# Substitutions in a minibinder against sarcosine oxidase subunit gamma

Our target is sarcosine oxidase subunit gamma, from Alphaproteobacteria.

Target sequence: MILKENYYVDKSKVTTPLNGFSKNIGDVFLKEILFEIYCISVPKNMEKNSIITLKKILNINPPNIGKSVLNKEKSIRLIKNSSDQYFILFSIDFKNISKIITMLEKSFYITEQSDAWACIDISGSQTHSCLERICTLDLSNSAYEINSATRTLMEHLNVFVIKVTEENFILMSASSSALSFLEAIQTSAENIM

Starting minibinder: SDDAFQDWLRSLITDDLTPEEIRNNLIVARMFHELDEQFGILSDEDRALLERAIAALEEKAAQ

Co-folded model of the target and the binder:
Amino acid sequence: MILKENYYVDKSKVTTPLNGFSKNIGDVFLKEILFEIYCISVPKNMEKNSIITLKKILNINPPNIGKSVLNKEKSIRLIKNSSDQYFILFSIDFKNISKIITMLEKSFYITEQSDAWACIDISGSQTHSCLERICTLDLSNSAYEINSATRTLMEHLNVFVIKVTEENFILMSASSSALSFLEAIQTSAENIM
Amino acid sequence: SDDAFQDWLRSLITDDLTPEEIRNNLIVARMFHELDEQFGILSDEDRALLERAIAALEEKAAQ
């Protein structure tokens, strides 16, 4: 029992992949953002039923591949990564994660992946200028609609690019390369100042 | 959203289903029944419709 309480104290001091990074570089605003992240896989031949289940449990109409949808409260983002795989991003302060996961585990194969990803929020009037220097994907408003969520290369790193607003993105990279990725973004932002 | 769930349940009652469809839909319908018992996730209307849909699926499976 003492070990359990010491574990809680140790967890409250656990560092994040980017150590709470937050910096404004001209009109590019960068900060680490945190989610509870789950990957869910659809069992073979259950594709139609999975849509019914996700709608009912999450109160979200599941998106098409390469898109995401927020629930009404904006506390859950559902991303369809492939024909049989979704990611669920819960706001870090979401209270009922374990209940929702318990319900979904009856229909899906689920892995918890919060520690596998580092997430950067990028915003500001120079966001597009910064990202176009390091990304081959056309992120313009006519080509990449709000809530698009696809993987692409940014400076040779494989990154999820989630469009939140016209000038706000969430970028998800592997935790193991998070510092290199942040450095590439910072260099791009510095080069446009 | 409620409409899509109710439409699905009604289709289980009215439609001709293959044996595989019957099995897969029974798995999911019974799962919702268990979730509702555990977490209270269904309205009274949806619960009644689900119970009718399960009964219809069980009858089809017996044929």

Every structure and every change in binding here is predicted by computation, and none is confirmed by measurement.

## p.Leu50Val

We begin with p.Leu50Val, which makes predicted binding stronger than in the starting design. Position 50 lies in the binder's third helix, and neither leucine nor the smaller valine keeps steady contact with the target, so the contacts don't explain the gain. This mutant becomes our working design.

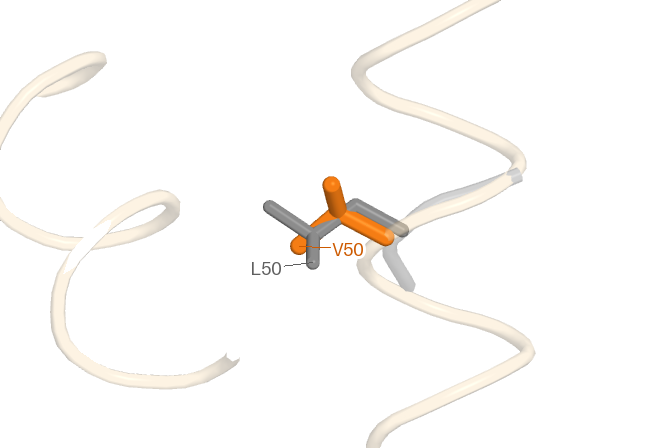
Here is p.Leu50Val, with the old side chain gray and the new one orange; target residues are blue in close-ups, but none is near enough to appear here. Each close-up shows one of several predicted models, with close polar atoms joined by dashes; the text goes by what most predictions agree on, which may be fewer bonds.

## p.Phe32His

For p.Phe32His, the predicted outcome is a large loss of affinity. Phe32, in the binder's second helix, rests against target Thr53 and Lys56. Histidine keeps the lysine but loses the threonine. Its ring is smaller and more polar, and probably covers this surface less well. We keep Phe32.

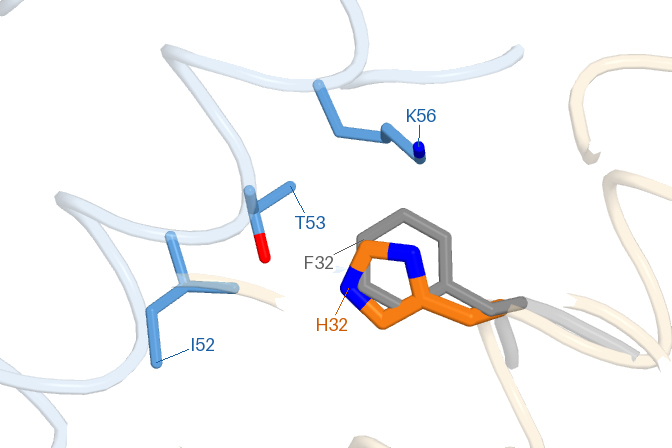
This is p.Phe32His beside target Ile52, Thr53 and Lys56.

## p.Leu12Asn

With p.Leu12Asn, predicted affinity rises relative to the working design. A hydrophobic side chain in the binder's first helix gives way to a polar amide. Neither has a lasting contact with the target, so the interface offers no direct explanation. We carry Asn12 forward alongside Val50.

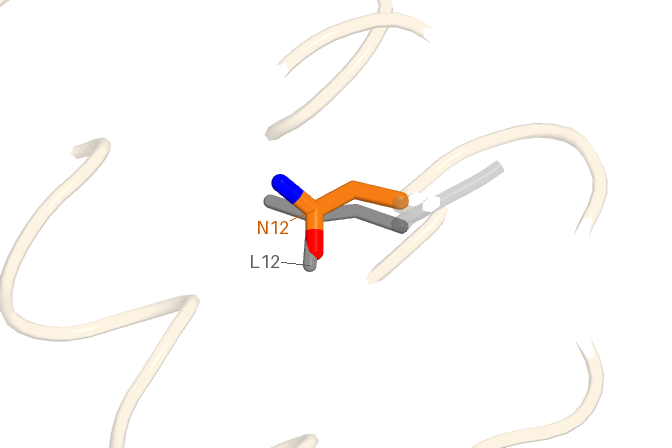
Here is p.Leu12Asn, with no target residue close enough to draw.

## p.Val28Ile/p.Asp46Glu

Given p.Val28Ile/p.Asp46Glu, we expect improved binding. In the binder's second helix, Val28 touches target Asn49, and the larger isoleucine reaches target Met46 as well. In the third helix, binder Asp46 forms a salt bridge with target Lys56, which glutamate preserves on a longer side chain.

Isoleucine may fill the space better, and glutamate may meet the lysine more comfortably, but they arrive together, so we can't assign the credit. Both enter the working design.

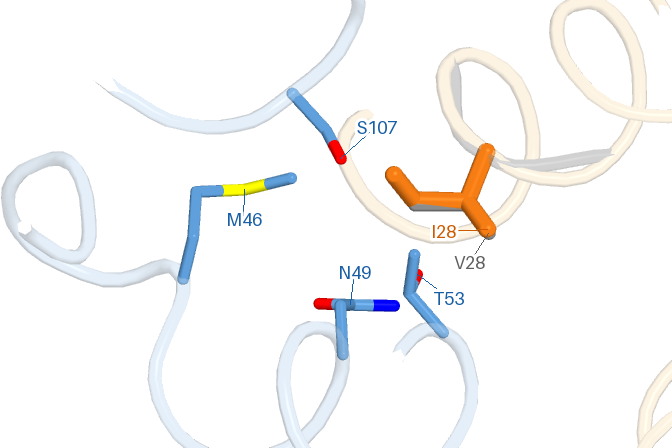
The p.Val28Ile substitution appears with target Met46, Asn49, Thr53 and Ser107.

## p.Glu46Arg

Next, p.Glu46Arg makes predicted binding much weaker. Binder Glu46 pairs with the positive charge of target Lys56. Arginine cannot form that salt bridge and may even repel the lysine. That is an inference from the old contact, because the mutant cannot be placed reliably on the target. Glu46 stays.

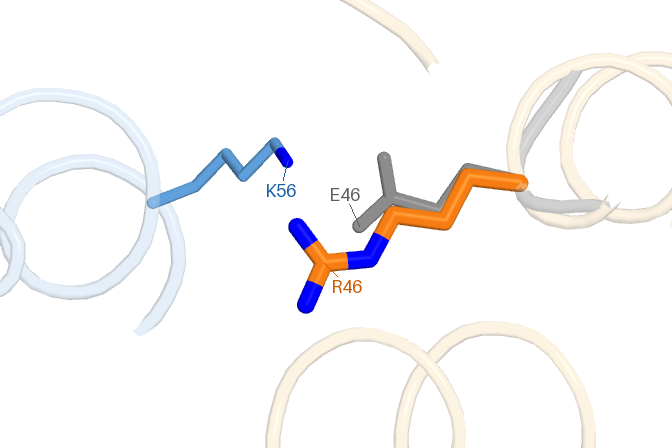
Here p.Glu46Arg is laid onto the earlier design's pose, next to target Lys56.

## p.Phe5Ile

The prediction for p.Phe5Ile is a large loss of affinity. From the binder's first helix, Phe5 lies against target Ile52 and Lys56. Isoleucine loses the former and only grazes the latter.

Other contacts shift too. Binder Met31 picks up target Thr53, binder Phe32 picks up target Ile52, and binder Ile41 leaves target Met103 while gaining a backbone hydrogen bond to target Lys56. These gains apparently don't make up for the ring, which suggests that position 5 needs more than hydrophobicity. We keep Phe5.

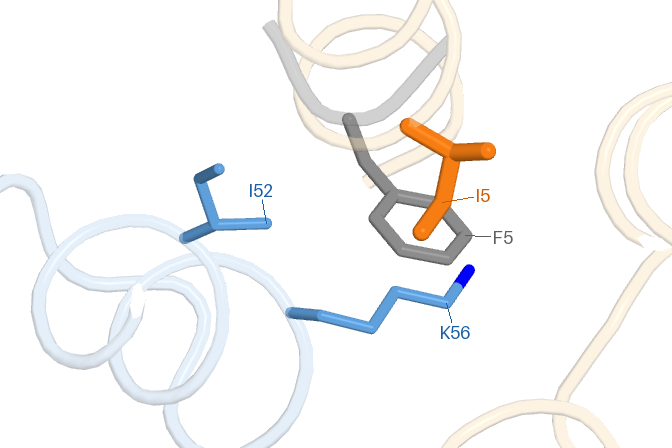
This is p.Phe5Ile with target Ile52 and Lys56.

## p.Leu42Asp

For the p.Leu42Asp mutant, computed affinity falls far below that of the working design. Leu42, in the loop between the binder's second and third helices, just brushes target Lys56, whereas aspartate forms a salt bridge with it. Next door, binder Ile41 gives up target Met103 to lie against that lysine and make a backbone hydrogen bond to it.

Notice that a new salt bridge is no guarantee of progress. Perhaps the leucine helps hold the loop in place, or the new acid sits uncomfortably near binder Glu46. We retain Leu42.

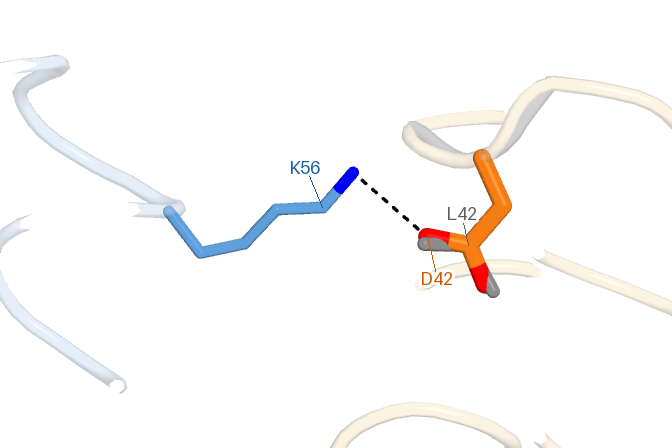
Here is p.Leu42Asp beside target Lys56.

## p.Asn24Phe/p.Phe39Asp

Given p.Asn24Phe/p.Phe39Asp, we expect greatly diminished binding. These positions lie toward opposite ends of the binder's second helix. Asn24 hydrogen-bonds to the backbone of target Asn45 and touches target Met46, while Phe39 lies across target Lys99, Thr102 and Met103.

The mutant yields no trustworthy arrangement of the complex. Chemically, a phenyl ring cannot supply the amide's hydrogen bond, and a short, charged aspartate is a poor stand-in for a broad nonpolar ring. Either substitution, or both, could be responsible, and we take neither.

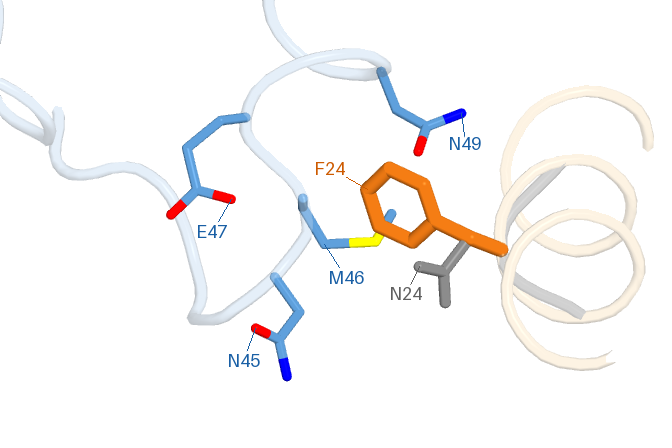
Here p.Asn24Phe is laid onto the earlier design's pose, with target Asn45, Met46, Glu47 and Asn49.

## p.Asn24Val

On its own, p.Asn24Val makes modelled binding much weaker. Valine still touches target Met46, but has no polar group for the backbone of target Asn45. Farther along the helix, binder Glu34 also loses its salt bridge with target Lys106. The asparagine's hydrogen bond plausibly helps position the whole helix. Asn24 remains.

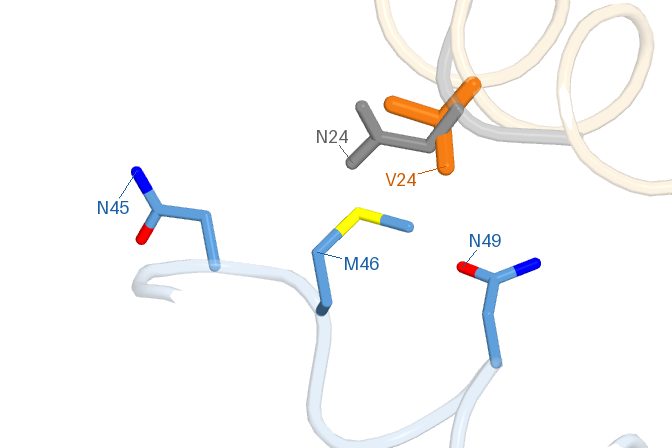
This is p.Asn24Val among target Asn45, Met46 and Asn49.

## p.Phe5Trp/p.Met31Val

For p.Phe5Trp/p.Met31Val, the predicted outcome is a loss of affinity. Tryptophan meets target Ile52 and Lys56, as binder Phe5 does. In the second helix, valine meets target Lys106, as binder Met31 does. The partners are unchanged, so they don't explain the loss. The bulkier ring or the shorter valine may fit less well, but we can't separate the two. The working design stands.

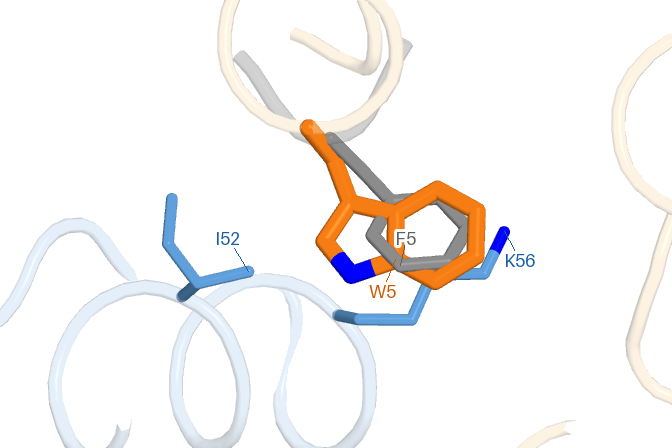
The p.Phe5Trp substitution appears with target Ile52 and Lys56.

## p.Glu46Leu

With p.Glu46Leu, predicted affinity falls steeply relative to the working design. Leucine has no charge to offer target Lys56, and no dependable binding position emerges for the mutant. Since a neutral residue fares badly here, just as arginine does, the missing salt bridge is a likelier common cause than repulsion alone. We keep Glu46.

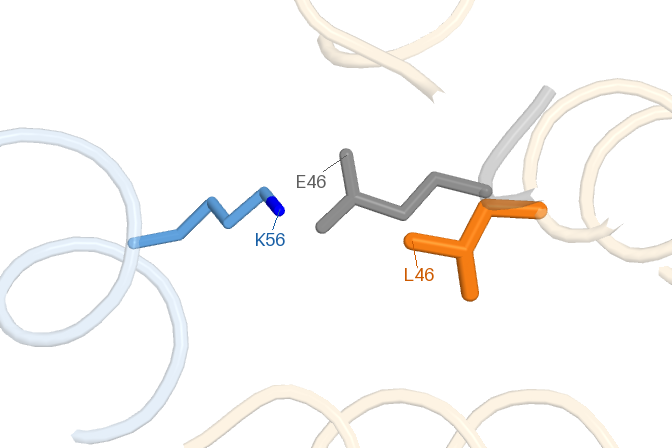
Here is p.Glu46Leu near target Lys56.

## p.Phe5Ala

Given p.Phe5Ala, binding is expected to be sharply diminished. Alanine leaves only a methyl group where the binder's ring meets target Ile52 and Lys56. The mutant's placement is too uncertain for us to read new contacts, but lost packing is a reasonable explanation. Phe5 stays.

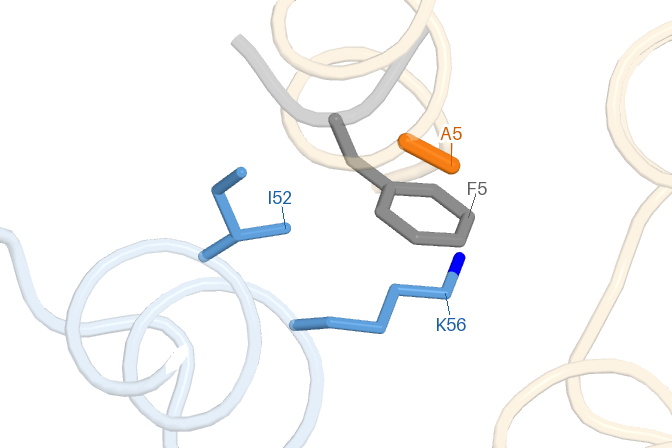
This is p.Phe5Ala beside target Ile52 and Lys56.

## p.Phe5Asn

The substitution p.Phe5Asn makes predicted binding far weaker. Here, too, we have no reliable structure of the complex. Asparagine is larger than alanine, but its polar amide is presumably a poor match for target Ile52 and the hydrocarbon stem of target Lys56. We leave it behind.

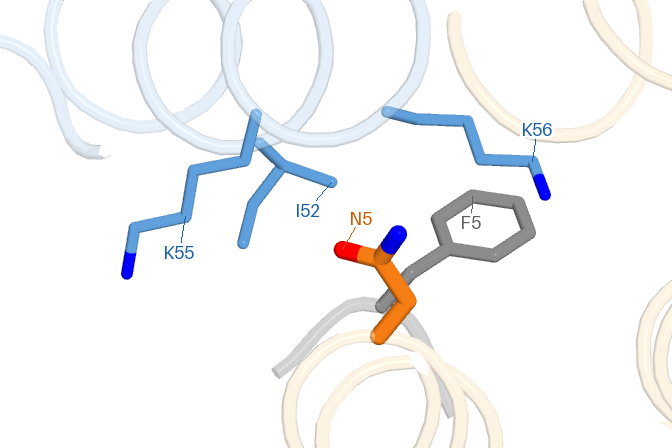
Here p.Phe5Asn is laid onto the earlier design's pose, with target Ile52, Lys55 and Lys56.

## p.Phe5Glu

The computed outcome for p.Phe5Glu is a large loss of affinity. Glutamate lies against target Lys55 and Lys56 and hydrogen-bonds to the latter's backbone, but it loses target Ile52. Binder Met31, Phe32 and Ile41 shift their contacts just as they do with p.Phe5Ile.

An acid beside lysines sounds attractive, yet no salt bridge appears at this position. As with isoleucine, the likely cost is losing the ring's fit against target Ile52. We retain Phe5.

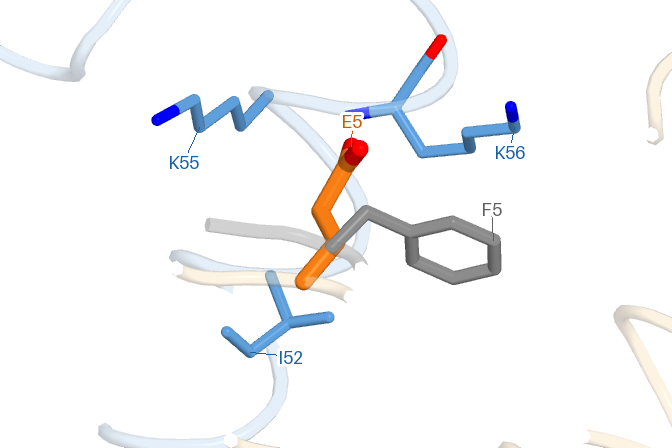
This is p.Phe5Glu with target Ile52, Lys55 and Lys56.

## p.Phe39Leu

For the p.Phe39Leu mutant, predicted affinity falls relative to the working design. Binder Phe39 spans target Lys99, Thr102 and Met103, and leucine holds the lysine and methionine but misses the threonine. It seems to offer suitable chemistry with too little reach. Phe39 stays.

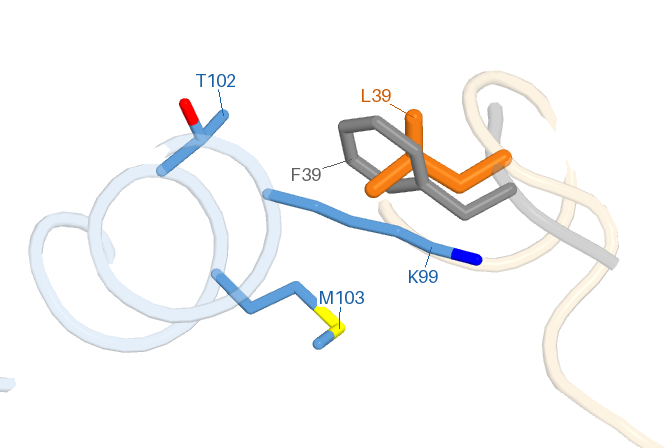
Here is p.Phe39Leu against target Lys99, Thr102 and Met103.

## p.Leu12Asn/p.Val28Ile/p.Asp46Glu/p.Leu50Val

The best design overall carries p.Leu12Asn/p.Val28Ile/p.Asp46Glu/p.Leu50Val. It is predicted to bind far better than the starting design, and its interface is modelled with confidence.

Final sequence: SDDAFQDWLRSNITDDLTPEEIRNNLIIARMFHELDEQFGILSDEERALVERAIAALEEKAAQ

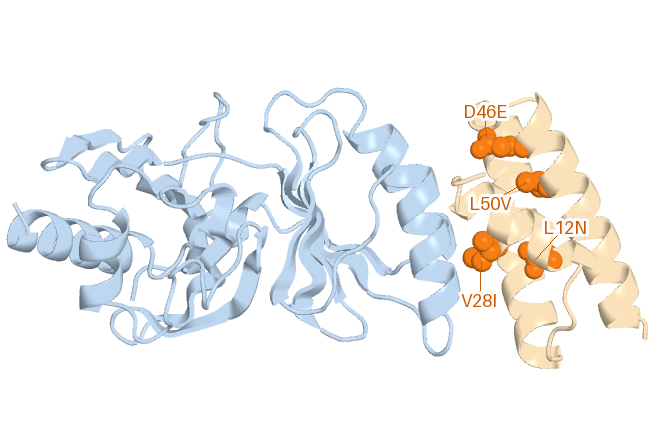
The whole final complex shows the target in pale blue and the binder in pale orange, with side chains that differ from the start as orange spheres.

So what does this target want from a binder? Around target Ile52, Thr53 and Lys56, the predictions favor phenylalanine at binder positions 5 and 32, with an acid at 46 to pair with the lysine. Binder Trp8 also contacts target Ile52, though we never vary it.

At target Lys99, Thr102 and Met103, they favor another phenylalanine, at binder position 39. Nearby, binder Met31, Leu35 and Ile41 add nonpolar contact across target Met103 and Lys106, and binder Glu34 pairs with that lysine.

Around target Asn45, Met46 and Asn49, they favor a hydrogen-bonding asparagine at binder position 24. Binder Asn25 hydrogen-bonds to target Asn49, and binder Ile28 supplies packing, although its benefit is seen only together with Glu46. Binder Asn12 and Val50 are also favored, for reasons the contacts don't reveal.

The predictions argue against trading the interface phenylalanines for smaller or polar side chains, putting a nonpolar residue at binder position 24, removing the acid at 46, or replacing the loop's Leu42 with aspartate, even though that adds a salt bridge.